# Side-chain replacements in a minibinder against a tail fiber assembly protein

The target was a tail fiber assembly protein.

Target sequence: MAVDPTSKVYAWTPMIRLSDMKYPVYLSDFLKEHTNVSIGSYVWEKDMRDLWGYCMVHDSEVPIGDVVTEGKPELNEEDDLWYKTWVARDFSPEEIAENLARAKEDYRTRAYQQYTSDLQSGVAVDGDVFSVEPRELLNLELSKAFAFANSESDVLIRKADYTVLTLPSADAVVKIDEILAATAKVHQNLLAYVKTVYDTEVITDIPEVPQTFVGE

Starting binder sequence: MSSAEEEKKAFKKVIKLVAEGRLEEAINLLDKLAEERNSVFFRILRAAVKKGAFENEEAFESFLREIAEEYDVDFEELKYSLKFILDKIRKR

Co-folded model of the target and the binder:
């Protein structure tokens, strides 16, 4: 027995146009073709169907599946209403591998972003923090070379807060070596994490990116 | 002798070799130093020797402009920091 349609068709309600079976079509599409028609916020389903041949496509149960796609709407002959159809399938082995590879790339990218941020924030040595971006690493190495050539001079080392540490040459070389060693440790921590990510075989087992790679 | 004292001694040996025109020996020592210490400075110094950056002031400045661009550092600061090397090489 046919069910008498009592639904409202809104701007977002998908319809099938019976004249050419086009789906989805919306009230905006209808109004472009019927320029002399004025409507409020909705139209009754029955009127859209009976007056103009636009049928609401009703929701249907969505199947369980890894990939679920909508098929062509189908008319249910018991109630004379149109319903969405669905196709569900599992991922192929190839799709599983591709999803894992994409996830690994995402985690690696985020790890390198954290690493870059860690270098900018800097490493702590004896309670002082030193930025170790590439420019600052070069400056530290130049300061060490200066200390080698000028053993009677004080050496200036900029801290992350832009204040300056002044040390005798011998002490500066030791401090700079400590900063460089801490920086190398940050890189090793990054590489260890990246290796772990690439050795992981299941997406859900990929470890979270650490909040910092700075030394412990 | 500490690691820092060993590095200082090696650095002074590089300067001596370059000043004496023993460039291949200087490059070989710099290869070793750059690798063993994972040092940007020794890699830059090796490139400078290979390009003849210490032969005259024009070559020195040309090389330093390339380095300043590569590392996004101020050319005048870089020149000031490395001028002592040029001076030590040309005085020997």
């Amino acid at each position: 027995m046919a069910v008498d349609p009592t639904s409202k068709v809104y701007a977002w309600t998908p319809m099938i146009r019976l004249s050419d079976m086009k789906y989805p079509v919306y009230l905006s599409d209808f109004l472009k073709e019927h320029t002399n028609v004025s409507i409020g916020s909705y139209v009754w389903e029955k009127d859209m169907r009976d007056l103009w041949g636009y049928c609401m496509v009703h929701d249907s149960e969505v199947p369980i599946g890894d990939v679920v796609t909508e098929g062509k709407p189908e008319l249910n002959e018991e109630d004379d209403l149109w319903y969405k159809t669905w196709v569900a399938r599992d991922f192929s082995p190839e799709e599983i591998a591709e999803n894992l590879a994409r996830a690994k790339e995402d985690y690696r990218t985020r790890a390198y972003q954290q690493y870059t941020s860690d270098l900018q924030s800097g490493v702590a040595v004896d309670g002082d923090v030193f930025s170790v971006e590439p420019r600052e690493l070069l400056n530290l190495e130049l300061s060490k070379a200066f200390a080698f050539a000028n053993s009677e001079s004080d050496v200036l080392i900029r801290k992350a807060d832009y204040t300056v540490l002044t040390l005798p040459s011998a002490d500066a070389v030791v401090k700079i070596d400590e900063i460089l060693a801490a920086t190398a440790k940050v890189h090793q921590n990054l590489l260890a994490y990246v290796k772990t990510v690439y050795d992981t075989e299941v997406i859900t087992d990929i470890p979270e990116v650490p909040q910092t790679f700075v030394g412990e | 002798m500490s690691s820092a004292e060993e590095e200082k001694k090696a650095f002074k040996k590089v300067i001596k070799l370059v000043a004496e025109g023993r460039l291949e020996e200087a490059i070989n020592l710099l290869d070793k130093l750059a690798e063993e210490r994972n040092s940007v400075f020794f890699r830059i110094l090796r490139a400078a020797v290979k390009k003849g950056a210490f032969e005259n002031e024009e070559a020195f400045e040309s090389f330093l402009r390339e380095i300043a661009e590569e590392y996004d550092v101020d050319f005048e600061e870089l020149k000031y920091s490395l001028k002592f090397i040029l001076d030590k090489i040309r005085k020997r």

All structures and outcomes below were predicted by computation, and none has been tested experimentally.

## 1. S39Q+F41Y+Y71V

For binding to the target, S39Q+F41Y+Y71V was predicted to be harmful relative to the starting binder, the first baseline. The replacements lengthened a polar loop residue, added a hydroxyl in helix 3 and removed a ring from helix 4. Neither design had a reliable binding pose, so contacts could not explain the decline.

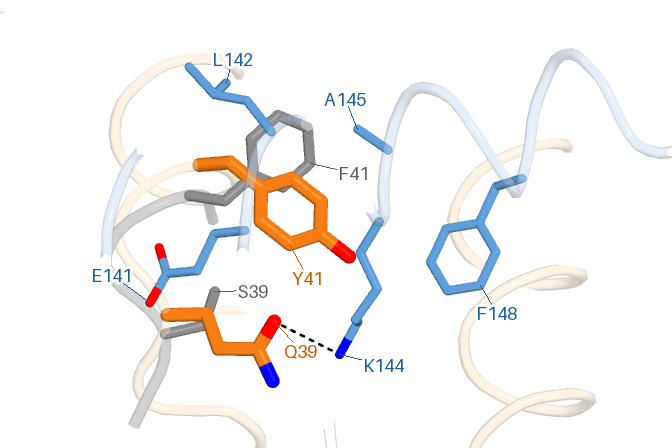
F41Y and S39Q, with old side chains gray, new ones orange, and target Glu141, Leu142, Lys144, Ala145 and Phe148 blue. Each close-up shows one of several predicted models, with close polar atoms joined by dashes; some don't hold up in repeat predictions, and the text doesn't count them.

## 2. K8Y+V73G+F84Y

With K8Y+V73G+F84Y, the binder's affinity was expected to fall. Helix 1 traded a charge for a ring, a loop lost a side chain, and helix 5 gained a hydroxyl. The pose stayed uncertain, and no single replacement could be blamed.

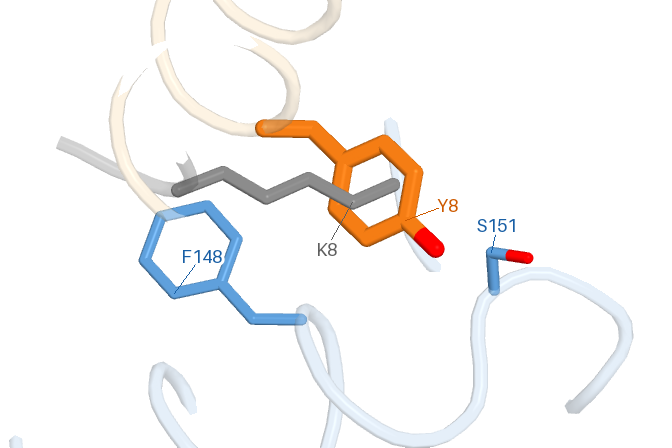
K8Y with target Phe148 and Ser151.

## 3. F84L

Under F84L, predicted affinity went down. Leucine kept this helix 5 position nonpolar but offered less surface than phenylalanine. Without a dependable pose, the cause remained unknown.

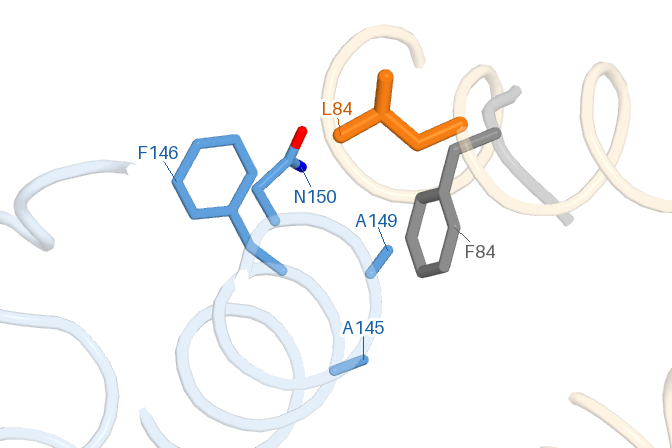
F84L with target Ala145, Phe146, Ala149 and Asn150.

## 4. F41S+V73L+K88V

The F41S+V73L+K88V variant was predicted to bind less tightly than the baseline. It put a small polar residue in helix 3, enlarged a nonpolar loop residue and removed a charge from helix 5. Again, there were no trustworthy contacts to interpret.

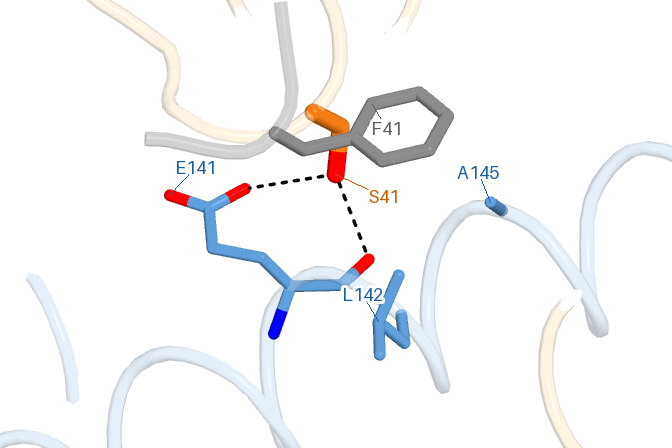
F41S with target Glu141, Leu142 and Ala145.

## 5. F41L

For binding, F41L was predicted to be beneficial, and it became the baseline. A well-defined pose emerged, with binder Leu41 in helix 3 resting against Ala145 on a target helix. Leucine may have fitted where an aromatic ring was too bulky, while keeping the nonpolar character that serine lacked.

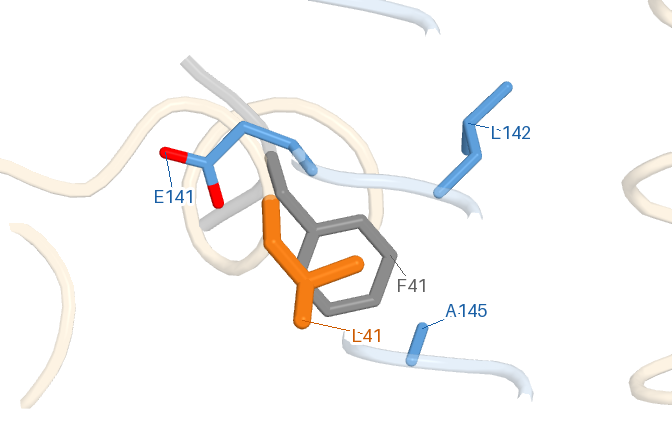
F41L with target Glu141, Leu142 and Ala145.

## 6. E7H

With E7H, affinity was expected to fall sharply. In helix 1, binder Glu7 had formed a salt bridge with target Lys144 and lain against Phe148, despite the nearby like charge of Glu141. With histidine, the pose became unreliable. Losing the negative charge opposite Lys144 probably outweighed any relief from repulsion.

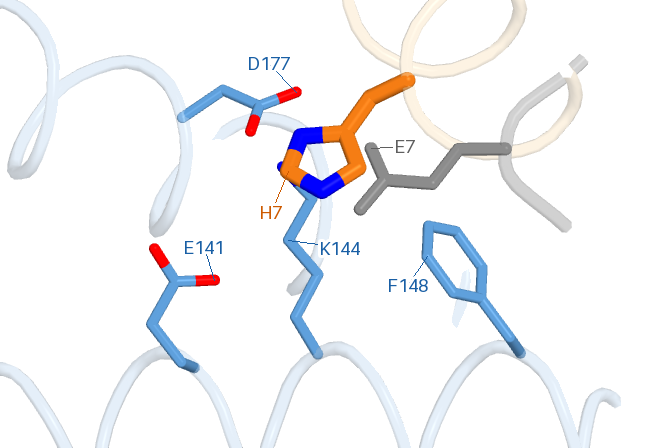
E7H with target Glu141, Lys144, Phe148 and Asp177.

## 7. K8H

Under K8H, predicted affinity dropped steeply. Binder Lys8, also in helix 1, had rested on target Phe148, and the variant had no dependable pose. Lysine's flexible hydrocarbon stem may have covered that ring in a way the shorter, stiffer histidine could not.

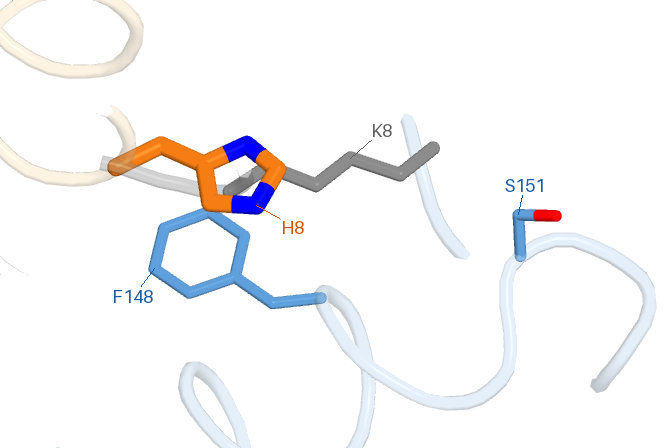
K8H with target Phe148 and Ser151.

## 8. V73K

The V73K variant was predicted to bind about as tightly as the baseline and was not kept. The binder's loop residue Val73 had contacted target Arg135 and Leu138. Lysine retained Leu138, lost Arg135 and hydrogen-bonded to Asn139, changes that apparently offset one another.

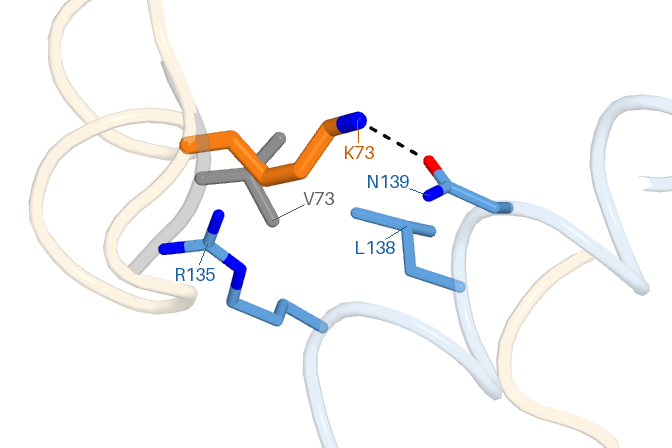
V73K with target Arg135, Leu138 and Asn139.

## 9. Y71F

For binding, Y71F was predicted to be inconsequential, and the baseline kept tyrosine. Both rings at this helix 4 position lay against target Leu138, suggesting that the hydroxyl contributed little.

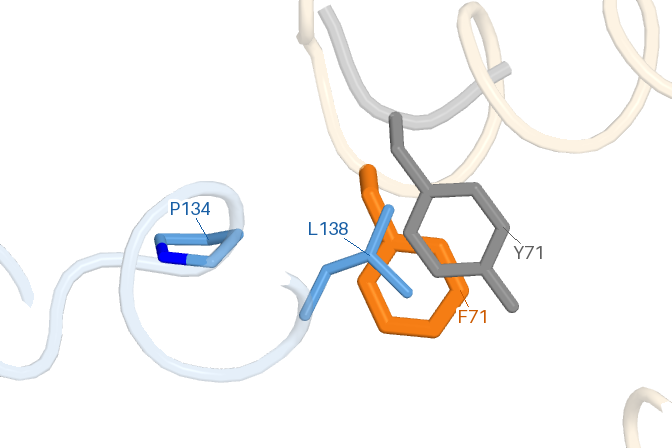
Y71F with target Pro134 and Leu138.

## 10. F84L

With F84L, now in the Leu41 background, affinity was expected to hold steady. Binder Phe84 had covered target Ala145, Phe146 and Ala149, whereas leucine made no consistent target contact. The contacts did not explain why this loss was tolerated when the same replacement had hurt in trial 3. Phe84 was retained.

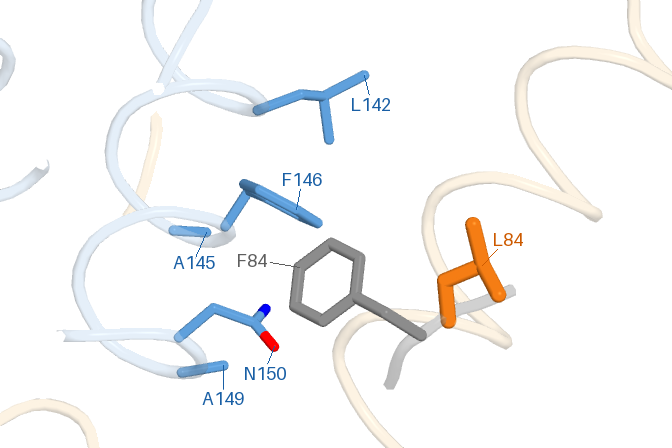
F84L with target Leu142, Ala145, Phe146, Ala149 and Asn150.

## 11. I44R

Under I44R, predicted affinity fell a long way. Binder Ile44 in helix 3 had only grazed target Leu138, yet arginine left the pose undefined. A long, charged side chain may have been unsuited to this nonpolar spot, or may have disturbed the binder's own packing.

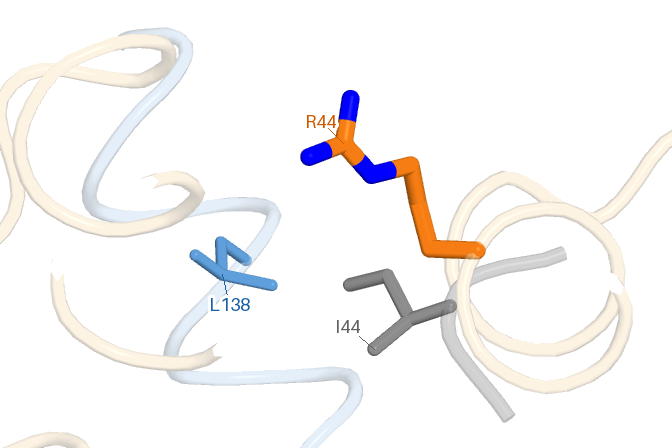
I44R laid onto the earlier design's pose, with target Leu138.

## 12. F84Q

The F84Q variant was predicted to bind less tightly than the baseline. Binder Phe84's contacts with target Ala145, Phe146 and Ala149 gave way to an uncertain pose. Since leucine had been tolerated in this background, glutamine's polar amide was a likelier cause than the loss of the ring.

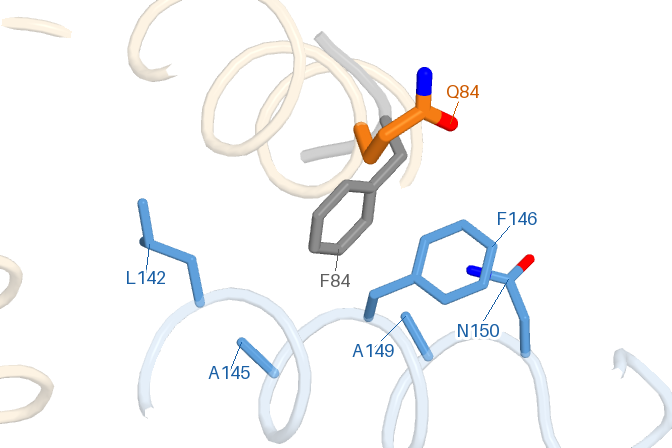
F84Q with target Leu142, Ala145, Phe146, Ala149 and Asn150.

## 13. A4Y+I15L+L41F

For binding, A4Y+I15L+L41F was predicted to be harmful. In binder helix 1, Ala4 had brushed target Phe148, Val173 and Asp177, while Ile15 had no persistent contact. Leu41 had rested on target Ala145. The variant lacked a reliable pose, as had earlier designs with Phe41, although the other replacements could also have contributed.

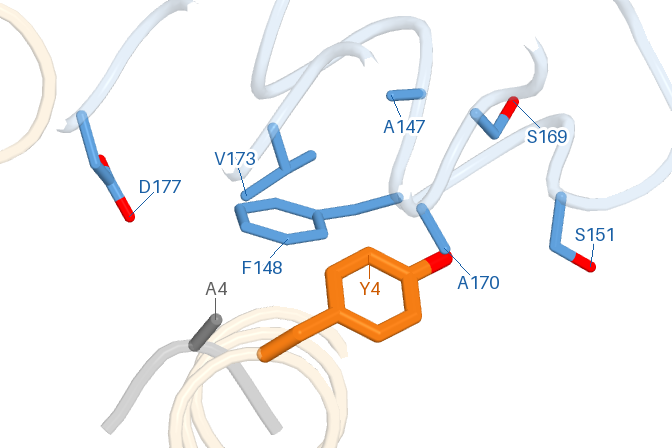
A4Y with nearby target residues, including Phe148, Val173 and Asp177.

## 14. A4P

With A4P, affinity was expected to stay level, and the baseline was unchanged. Proline settled against target Val173, replacing alanine's glancing contacts. It was probably tolerated because it lay near the start of helix 1, where proline disrupts little backbone hydrogen bonding.

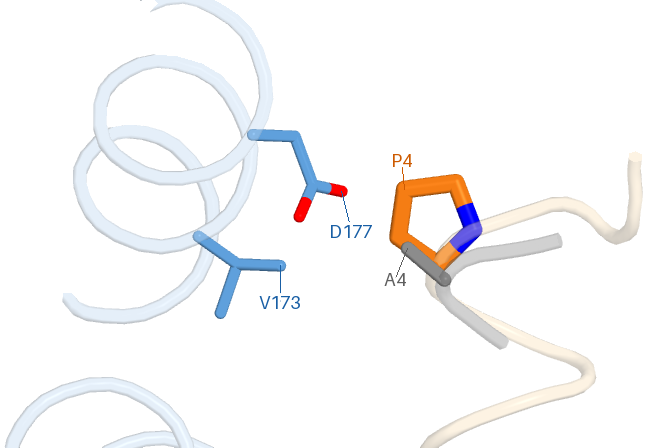
A4P with target Val173 and Asp177.

## 15. V73M

Under V73M, predicted affinity went up, and the variant became the baseline. Like valine, methionine contacted target Arg135 and Leu138. Elsewhere, binder Ser39 gained a hydrogen bond to target Glu141 and binder Ile44 settled onto Leu138, while binder Ser81 lost contact with Leu142. Methionine may have improved the seating by offering a reach like lysine's without a positive charge beside Arg135.

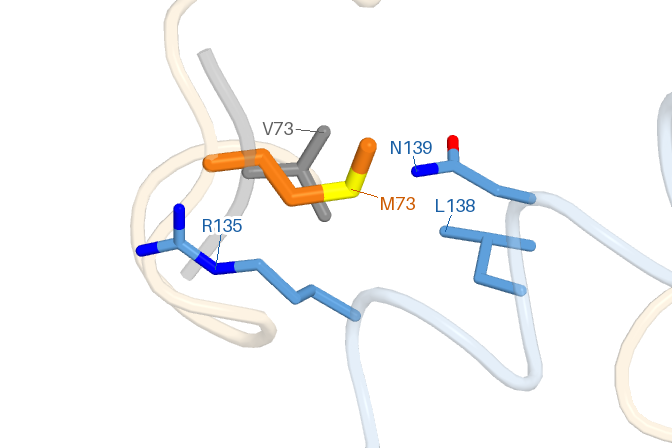
V73M with target Arg135, Leu138 and Asn139.

## 16. V40I+L82F+D87E

The V40I+L82F+D87E variant was predicted to bind far more tightly than the baseline and replaced it. In binder helix 3, Val40 had only skimmed target Leu138 and Glu141. Ile40 lay against Leu137 and Leu138 and made a backbone hydrogen bond to Glu141. In helix 5, Phe82 kept leucine's contact with target Leu142, and neither Asp87 nor Glu87 engaged the target consistently.

Binder Leu41 also exchanged its contact with target Ala145 for one with Leu142, and binder Tyr71 reached Arg135. Fuller coverage of the target's leucines plausibly explained the gain, but no replacement was tested alone.

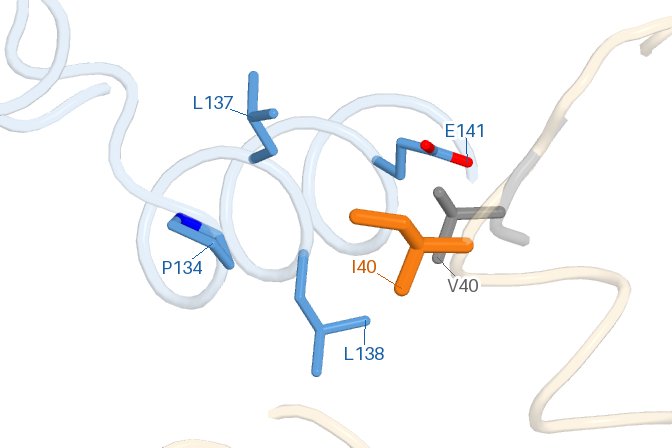
V40I with target Pro134, Leu137, Leu138 and Glu141.

## 17. F82I

For binding, F82I was predicted to be harmful, and Phe82 was retained. Isoleucine made only slight contact with target Leu142, on which phenylalanine had rested. Binder Ile40, Leu41 and Tyr71 lost contact with target Leu138, Leu142 and Arg135, respectively. Binder Ile85 gained Ala145 and Phe146, and binder Lys88 gained Asn150, without making up the loss. The shorter, β-branched side chain may have let the binder shift away from the leucines.

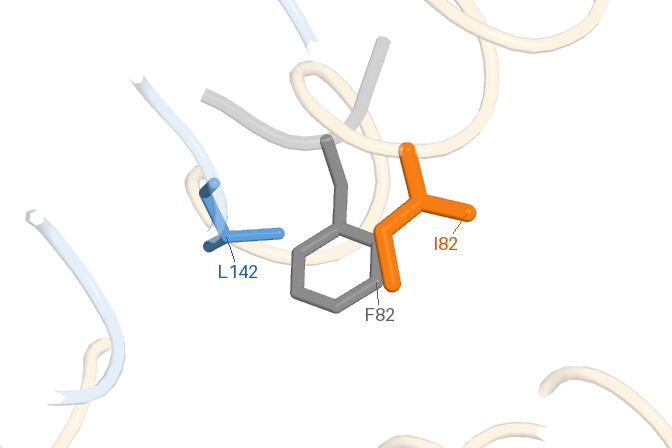
F82I with target Leu142.

## The best design

The best design came from trial 16 and carried V40I+F41L+V73M+L82F+D87E. It had a well-defined modelled interface and was predicted to bind far better than the starting binder.

Final sequence: MSSAEEEKKAFKKVIKLVAEGRLEEAINLLDKLAEERNSILFRILRAAVKKGAFENEEAFESFLREIAEEYDMDFEELKYSFKFILEKIRKR

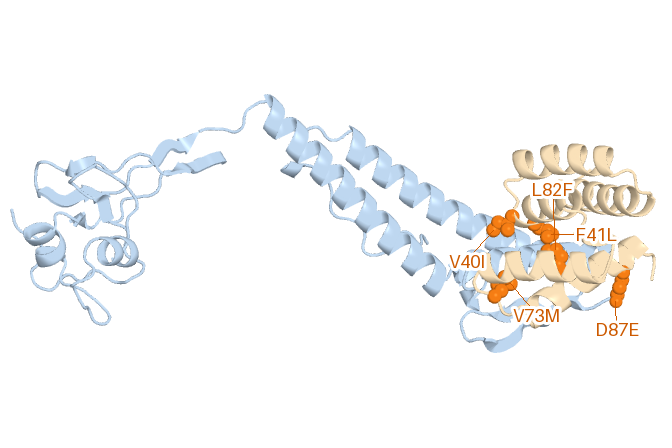
The final complex, with the target pale blue, the binder pale orange and side chains differing from the start as orange spheres.

## What the target wants from a binder

The predictions favored nonpolar coverage of the target's helical surface from Pro134 to Ala149. Binder Ile40, Leu41, Ile44, Tyr71 and Met73 surrounded target Leu138, while Leu41 and Phe82 covered Leu142. The preferred side chains were leucine at binder position 41, methionine at 73 and phenylalanine over isoleucine at 82. Either aromatic ring tested served at 71. Binder Phe11 lay on target Ala145 and Phe148, and Phe84 on Ala145, Phe146 and Ala149, although leucine could substitute at 84 once Leu41 was present.

Around this patch, the predictions favored keeping binder Glu7 paired with target Lys144 and binder Lys8 against Phe148. The best design also had a salt bridge from binder Asp72 to target Arg135, and hydrogen bonds from binder Ser39 to Glu141 and binder Lys88 to the Ala149 backbone, none tested in isolation.

The predictions argued against histidine at binder position 7 or 8, phenylalanine at 41, arginine at 44 and glutamine at 84.